Scientist: A phenylalanine sits midway along the strand that the target, a DUF4157 domain-containing protein from Synechococcales, presents to our 68-residue minibinder.

The target sequence is: MLMGGWNREQAVVFLCAASIRAQEMDQEEILRHELIHVIQDLHQGALLPEPLFTILARETIPSGEVMMVIASGDDANRELECRLLTRMLSTPVVAQWLTESAAKNRQGVVIPVALAPKNP

The starting binder is: NLEIFEFKKSDGGYVFVIIVDSPKSSRKAKRMGKVAKKFAKEHEGKDITEEEFEELKEKIQEILDSDD

A model of the two together, with the target as the first chain:
């Protein structure tokens, strides 16, 4: 069973808490990963400029993981950028970034603090 | 076990985060997403009241609790 995902068509991020616990993964890390994909879609382009992205990705993401992402055949740079930012940023920072990216007008959306601390 | 959070985009659209223990099936997960999408479309360019948000949560909970 999948742990979660970002569905562009439905505009929904799903998280499956039982699957995340069974895989012994961090729910906040999974959440950040999906929220960064939302941010990427909102910006319609790379969030990090070159050569900064390449340098940071090589220093931060294990080489085996980089190879796995490239082998998947999808947009590898998009996925590597997402994994890099997931490692570098906190959940509150990502949530704030999404809110600022989503609203140039007055925002009506806030990620509650309870989302972050309820599921350590 | 059900948590739902909303983000209002600058174009008036919404993004929802749905956290469940288990969707119980891929069909139920798809149904929950369709309900959220319909709700987002109905509220495009509008604020969602607390009562309306609770209605969304109830509908999604009903899908989780259904026999299929």
């Amino acid at each position: 069973m999948l742990m979660g995902g970002w569905n562009r068509e439905q505009a929904v991020v799903f998280l499956c808490a039982a699957s995340i616990r069974a895989q012994e993964m961090d729910q906040e890390e999974i959440l950040r990963h999906e929220l960064i994909h939302v941010i990427q879609d909102l910006h319609q382009g790379a969030l990090l400029p070159e050569p900064l992205f390449t340098i940071l990705a090589r220093e931060t993401i294990p080489s085996g993981e980089v190879m796995m992402v490239i082998a998947s055949g999808d947009d590898a740079n998009r996925e590597l950028e997402c994994r890099l930012l997931t490692r570098m940023l906190s959940t509150p920072v990502v949530a704030q970034w999404l809110t600022e990216s989503a609203a140039k007008n007055r925002q009506g959306v806030v990620i509650p603090v309870a989302l972050a601390p309820k599921n350590p | 076990n059900l948590e739902i959070f909303e983000f209002k985009k600058s174009d008036g659209g919404y993004v929802f985060v749905i956290i469940v223990d288990s969707p119980k099936s891929s069909r139920k997960a798809k149904r929950m997403g369709k309900v959220a999408k319909k709700f987002a479309k109905e509220h495009e360019g509008k604020d969602i009241t607390e009562e309306e948000f609770e209605e969304l949560k109830e509908k999604i909970q009903e899908i989780l609790d259904s026999d299929d």

How do they meet?

Colleague: That phenylalanine is the target's F14. The binder's second strand pairs with the target's strand through backbone hydrogen bonds, its first helix lies alongside, and its first strand and the following loop reach the target's L98 to A103. All structures here are computed, as is every verdict on whether binding rises, falls or holds.

Scientist: Each round mutates the incumbent, the best binder so far. How would G33A change its engagement with the target?

Colleague: It is predicted to weaken it greatly. G33, in the first helix, grazes the target's Q10 and V12, and with alanine no reliable complex emerges. Even a methyl group may be too much where helix meets strand.

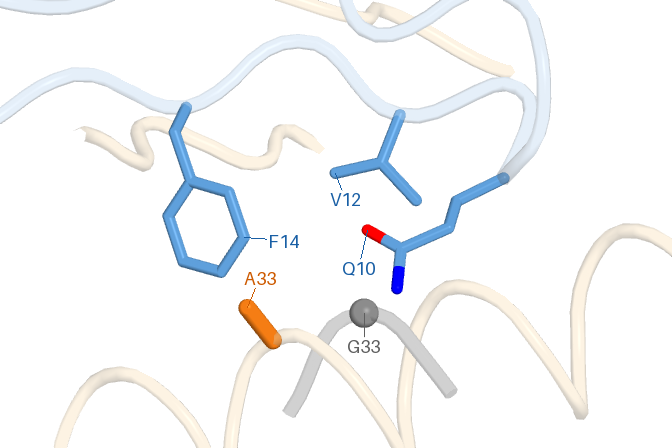
G33A overlaid on the earlier pose near target Q10, V12 and F14, with the old side chain gray, the new one orange and target residues blue. These views use one predicted model apiece and draw its polar contacts as dashes; the text counts only contacts that most of the models share.

Scientist: Does binding rise after F16Y?

Colleague: No, predicted binding falls sharply. F16, in the second strand, makes backbone hydrogen bonds to the target's A11 and V13. Tyrosine could make those too, so they don't explain why the binder no longer docks convincingly.

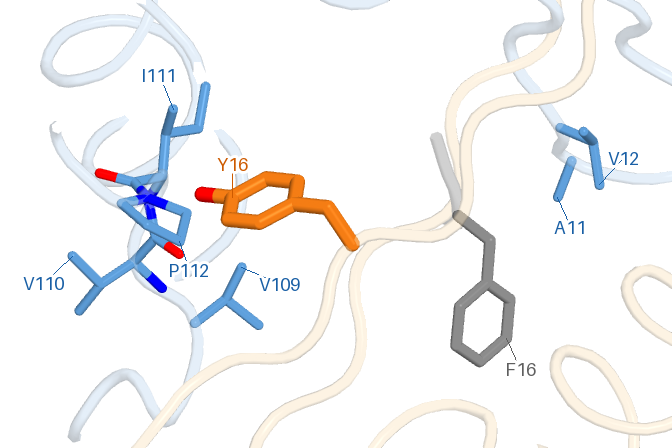
F16Y overlaid on the earlier pose near target A11, V12 and I111.

Scientist: Explain what F16V does to binding.

Colleague: It badly impairs modelled binding, again leaving the placement uncertain. Valine generally suits strands, so I infer that phenylalanine's particular shape matters, perhaps in supporting the binder's own fold.

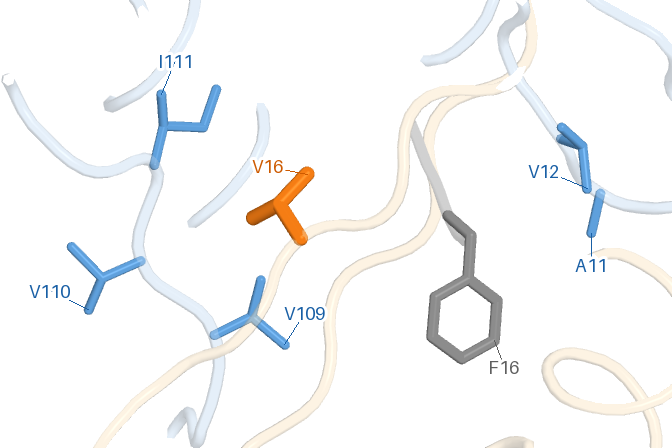
F16V overlaid on the earlier pose near target A11, V12 and V110.

Scientist: How would M32Q change engagement?

Colleague: It is expected to weaken it severely. M32, in the first helix, rests against the target's F14, and the glutamine variant finds no dependable fit. A polar amide is probably a poor substitute for flexible, greasy methionine beside that ring.

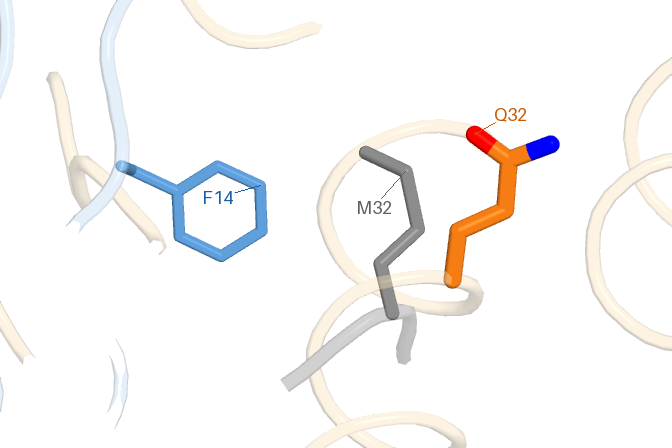
M32Q overlaid on the earlier pose beside target F14.

Scientist: Is binding higher after F16L+V17Y?

Colleague: No, it is predicted to be far lower, with no trustworthy arrangement. Besides F16, this replaces V17, which nestles against the target's V13 and L31. Tyrosine might crowd that spot, but either mutation could be responsible.

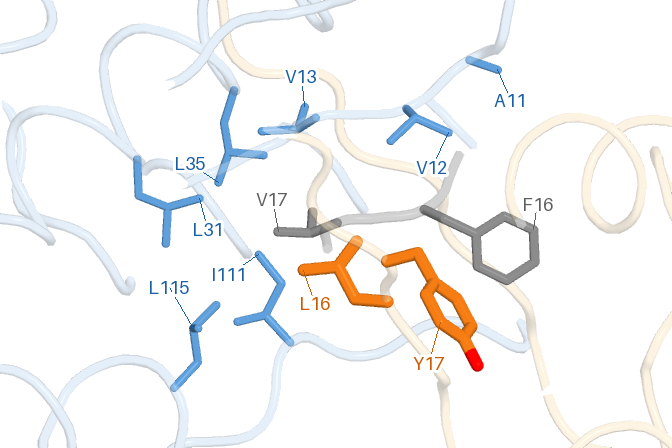
F16L+V17Y overlaid on the earlier pose near target A11, V13 and L31.

Scientist: What does A36S do to binding?

Colleague: It strongly impairs computed binding. A36, in the first helix, only brushes the target's V12, yet serine leaves the complex unresolved. A hydroxyl may be unwelcome beside valine, and serine favors helices less than alanine does.

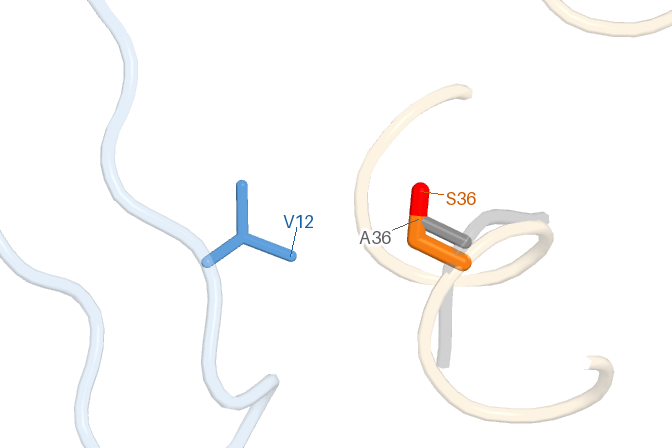
A36S beside target V12.

Scientist: How would K9S affect engagement?

Colleague: The prediction is much weaker engagement. Lysine and serine at this first-strand position both touch the target's A102, while the binder's P23 loses the target's M1. That hardly explains such a drop, though lysine's long carbon chain may be missed.

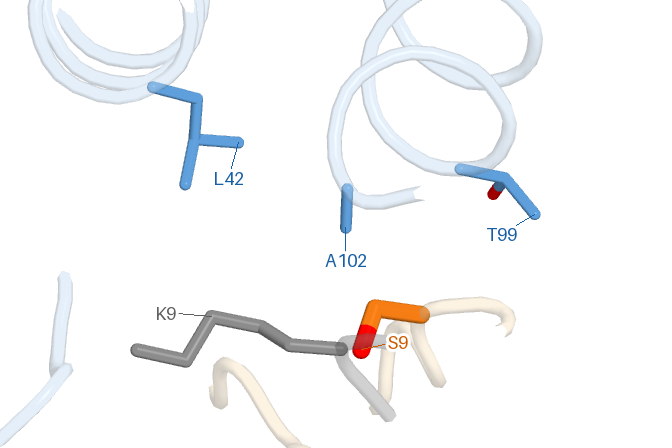
K9S near target L42, T99 and A102.

Scientist: Does binding go up with K37Y?

Colleague: No, it falls in the model. K37, in the first helix, hydrogen-bonds to the backbone of the target's E9 and leans on Q10. Tyrosine keeps only the Q10 contact, and the binder's S10 loses the target's A103. The missing hydrogen bond is a plausible cause.

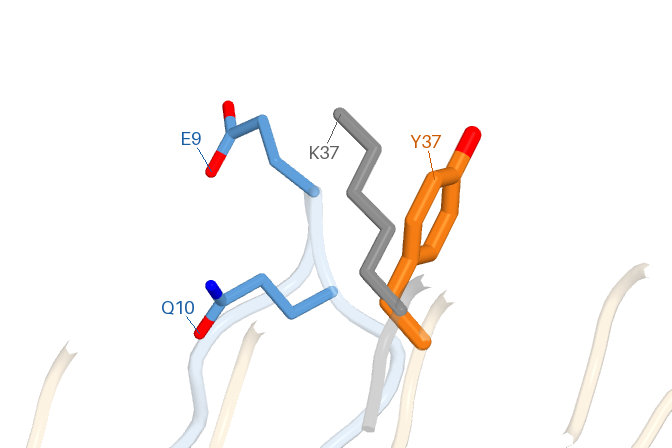
K37Y near target E9 and Q10.

Scientist: Explain the effect of S10K.

Colleague: It enhances predicted binding and joins the incumbent. S10, in a loop, hydrogen-bonds to the backbone of the target's A102 and touches A103, whereas lysine just skims S101 and A102. These sparser contacts don't account for the gain.

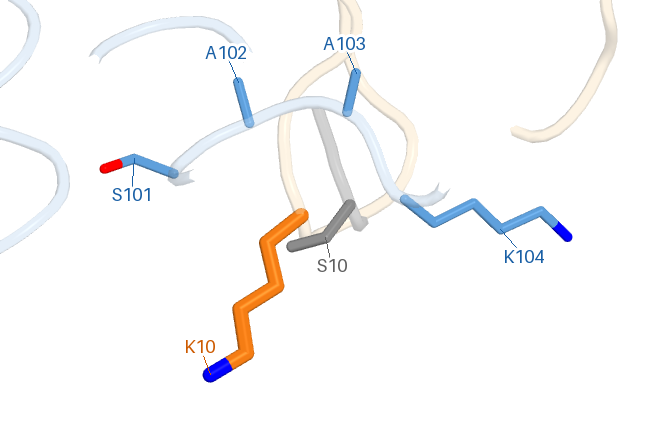
S10K near target S101, A102, A103 and K104.

Scientist: How would P23K change engagement?

Colleague: It is predicted to weaken it drastically, with no credible docking. P23, in the loop after the second strand, lies against the target's F14 and C16 in the incumbent. Flexible, charged lysine probably sacrifices both the loop's stiffness and a compact nonpolar contact.

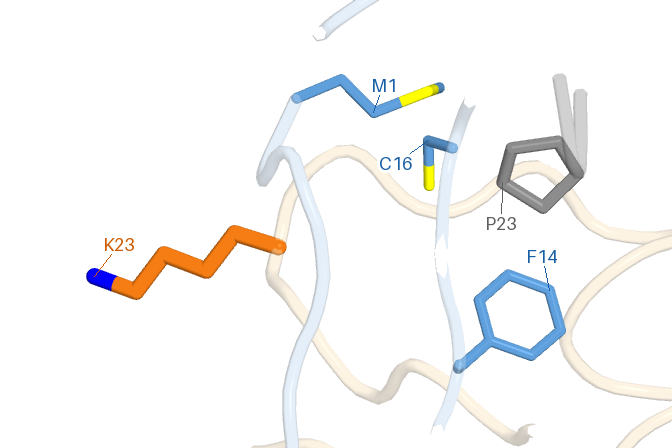
P23K overlaid on the earlier pose near target M1, F14 and C16.

Scientist: Does binding rise after K9L?

Colleague: Yes, predicted binding rises, and the incumbent now carries K9L+S10K. Where lysine touches the target's A102, leucine settles against L42 and L98. Covering those leucines seems to outweigh the contacts that the binder's V20, P23 and A29 lose with the target's F14. Serine would be too small and polar for that job.

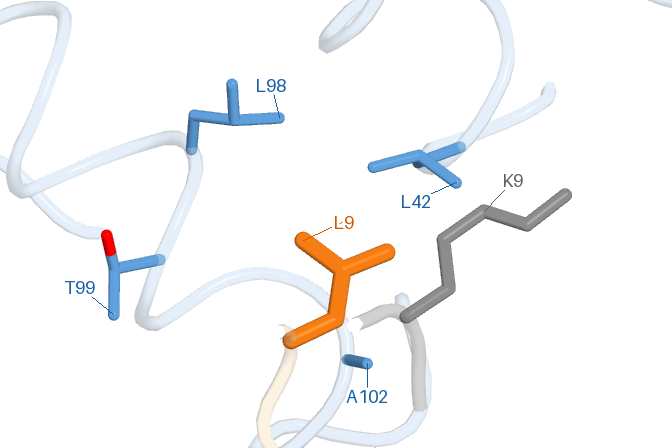
K9L near target L42, L98, T99 and A102.

Scientist: What does V15I+S26D do to binding?

Colleague: It leaves computed binding about unchanged, so neither mutation is kept. In the second strand, isoleucine retains valine's contact with the target's W6 and adds A11. Position 26, in the first helix, makes no lasting target contact either way. Both could be neutral, or they could cancel.

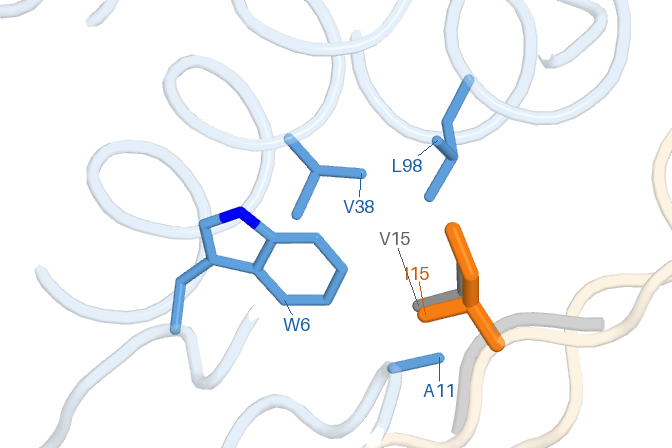
V15I near target W6, A11, V38 and L98.

Scientist: How would I19T alter engagement?

Colleague: It is expected to weaken it greatly. Both residues touch the target's L15 from the second strand, and the binder's V17 even gains a contact there. The contacts alone don't explain the loss, but smaller, more polar threonine presumably covers leucine less well.

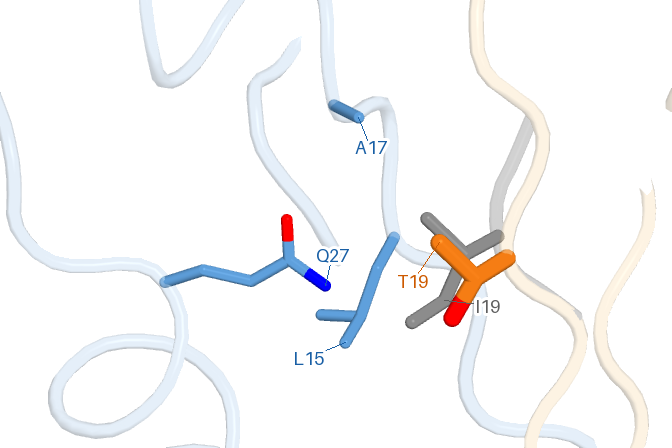
I19T near target L15, A17 and Q27.

Scientist: Does F5S+M32Y raise binding?

Colleague: No, modelled binding drops steeply. Position 5, in the first strand, has no persistent target contact before or after. Y32 only grazes the target's F14, and the binder's I18 loses that ring, although its K24 gains the target's F14 and C16 and its V20 gains C16. Tyrosine may disturb the fit, or serine the binder's fold.

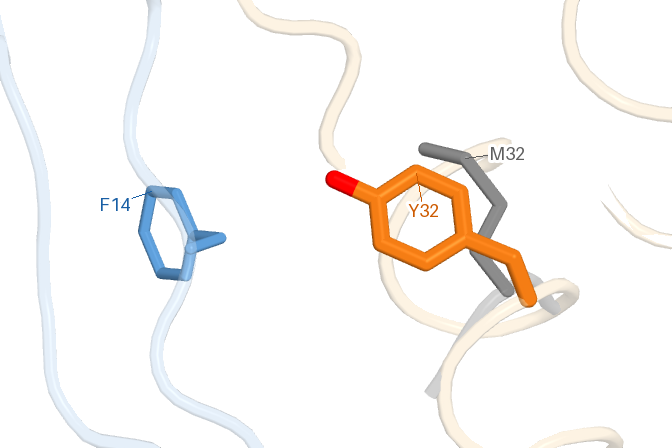
M32Y beside target F14, with the old binder overlaid on the new pose.

Scientist: Explain what F5I+V15I does.

Colleague: It enhances predicted binding, and both mutations enter the incumbent. I15 extends valine's contact with the target's W6 to A11 and V38, while position 5 still makes no regular target contact. Fuller nonpolar packing may help, but V15I gives no gain alongside S26D, so neither mutation earns the credit alone.

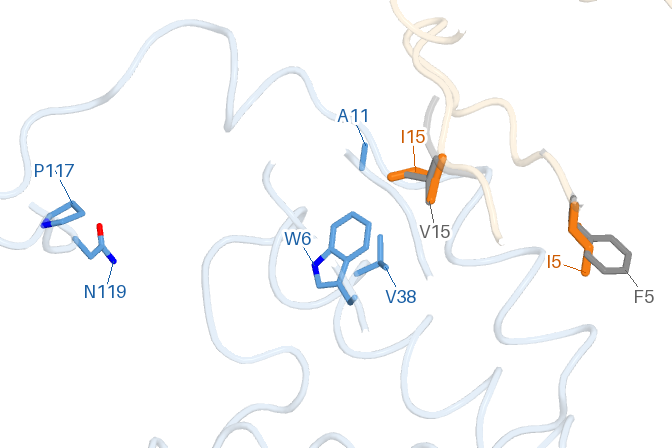
F5I+V15I with target W6, A11, V38, P117 and N119.

Scientist: How would Y14F change engagement?

Colleague: Predicted engagement stays about the same, and the incumbent keeps tyrosine. Either ring at this second-strand position makes only glancing contact with the target's A11, so the hydroxyl appears dispensable.

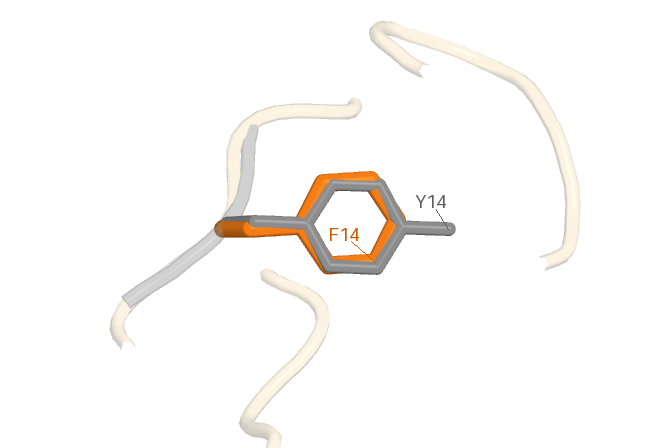
Y14F, with no target residue close enough to be drawn.

Scientist: Is binding stronger after V17R+G33S?

Colleague: No, it is computed to be far weaker, without a settled complex. In the incumbent, V17 sits among the target's V13, L15 and L31, an awkward place for a charge, and G33 skims Q10, V12 and F14. Serine may crowd that gap as alanine seems to, but the two effects can't be separated.

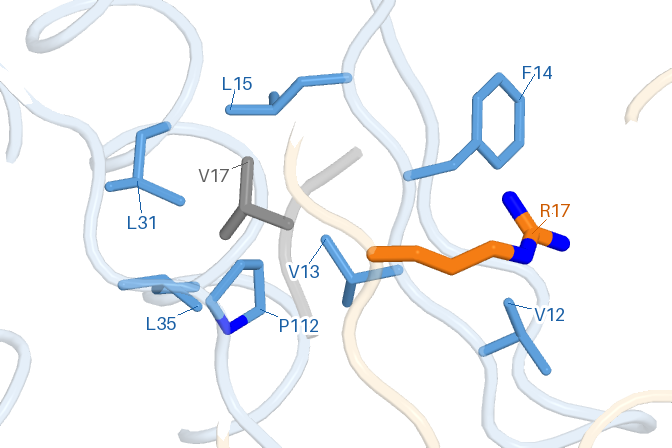
V17R near target V13, L15, L31 and L35.

Scientist: What does I18T do to binding?

Colleague: It severely impairs predicted binding and leaves the docking uncertain. I18, in the second strand, lies against the target's V12 and F14 while its backbone pairs with V13 and L15. Threonine keeps the branching but offers less nonpolar surface, which this patch apparently needs.

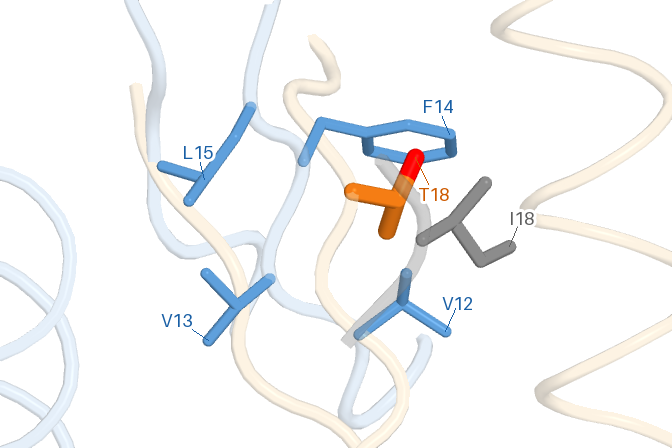
I18T overlaid on the earlier pose near target V12, V13, F14 and L15.

Scientist: How would L9E change engagement?

Colleague: It is predicted to weaken it greatly. L9 presses against the target's L98, whereas glutamate loses that contact and merely brushes L42, A102 and A103. With serine also faring poorly and leucine beating lysine, this position seems to reward nonpolar bulk.

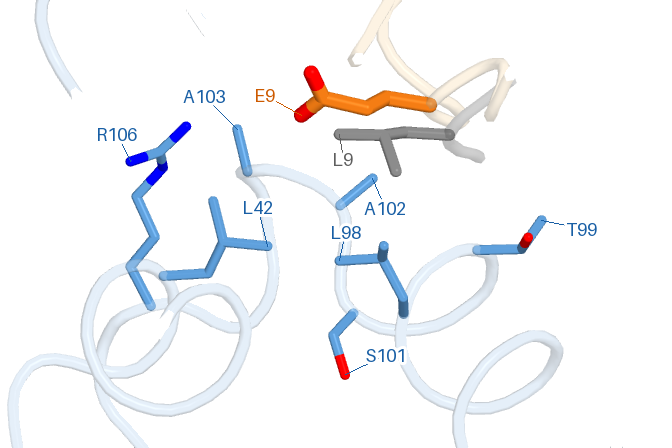
L9E near target L42, L98, A102 and A103.

Scientist: Which design is best overall?

Colleague: The one carrying F5I+K9L+S10K+V15I. Its predicted binding is far better than the starting binder's, and its interface is modelled with confidence.

Its sequence is: NLEIIEFKLKDGGYIFVIIVDSPKSSRKAKRMGKVAKKFAKEHEGKDITEEEFEELKEKIQEILDSDD

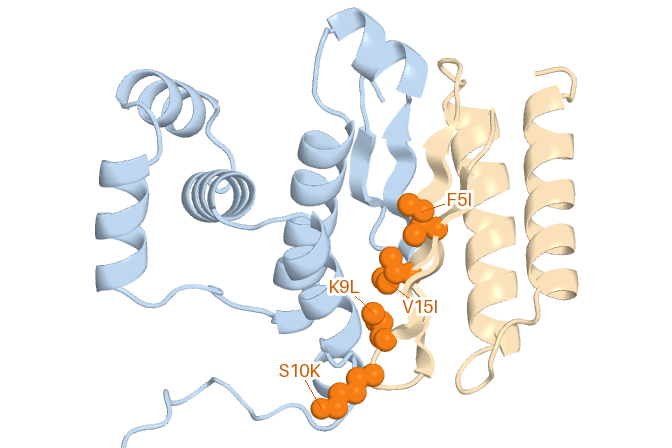
The whole final complex, with the target pale blue, the binder pale orange and side chains that differ from the start as orange spheres.

Scientist: So what does this target want from a binder?

Colleague: The predictions favor a paired strand flanked by nonpolar side chains. The backbones of the binder's F16, I18, V20 and D21 bond along the target's A11 to A18, and D21 forms a salt bridge with the target's R21. Branched hydrophobic residues suit the binder's 15, 17, 18 and 19, covering the target's W6, V12 to L15, L31 and V38. The binder's F7 and L9 cover the target's L98, and its M32 covers F14.

At the edges, the predictions favor lysine at binder position 37, bonding to the backbone of the target's E9, and at 10, which in the best design makes a backbone hydrogen bond with the target's T99. They also favor keeping the binder's F16, P23, G33 and A36. Avoid adding bulk at 33, and avoid polar or charged replacements at 9, 18, 19, 23, 32 and 36, even ones as modest as threonine for isoleucine.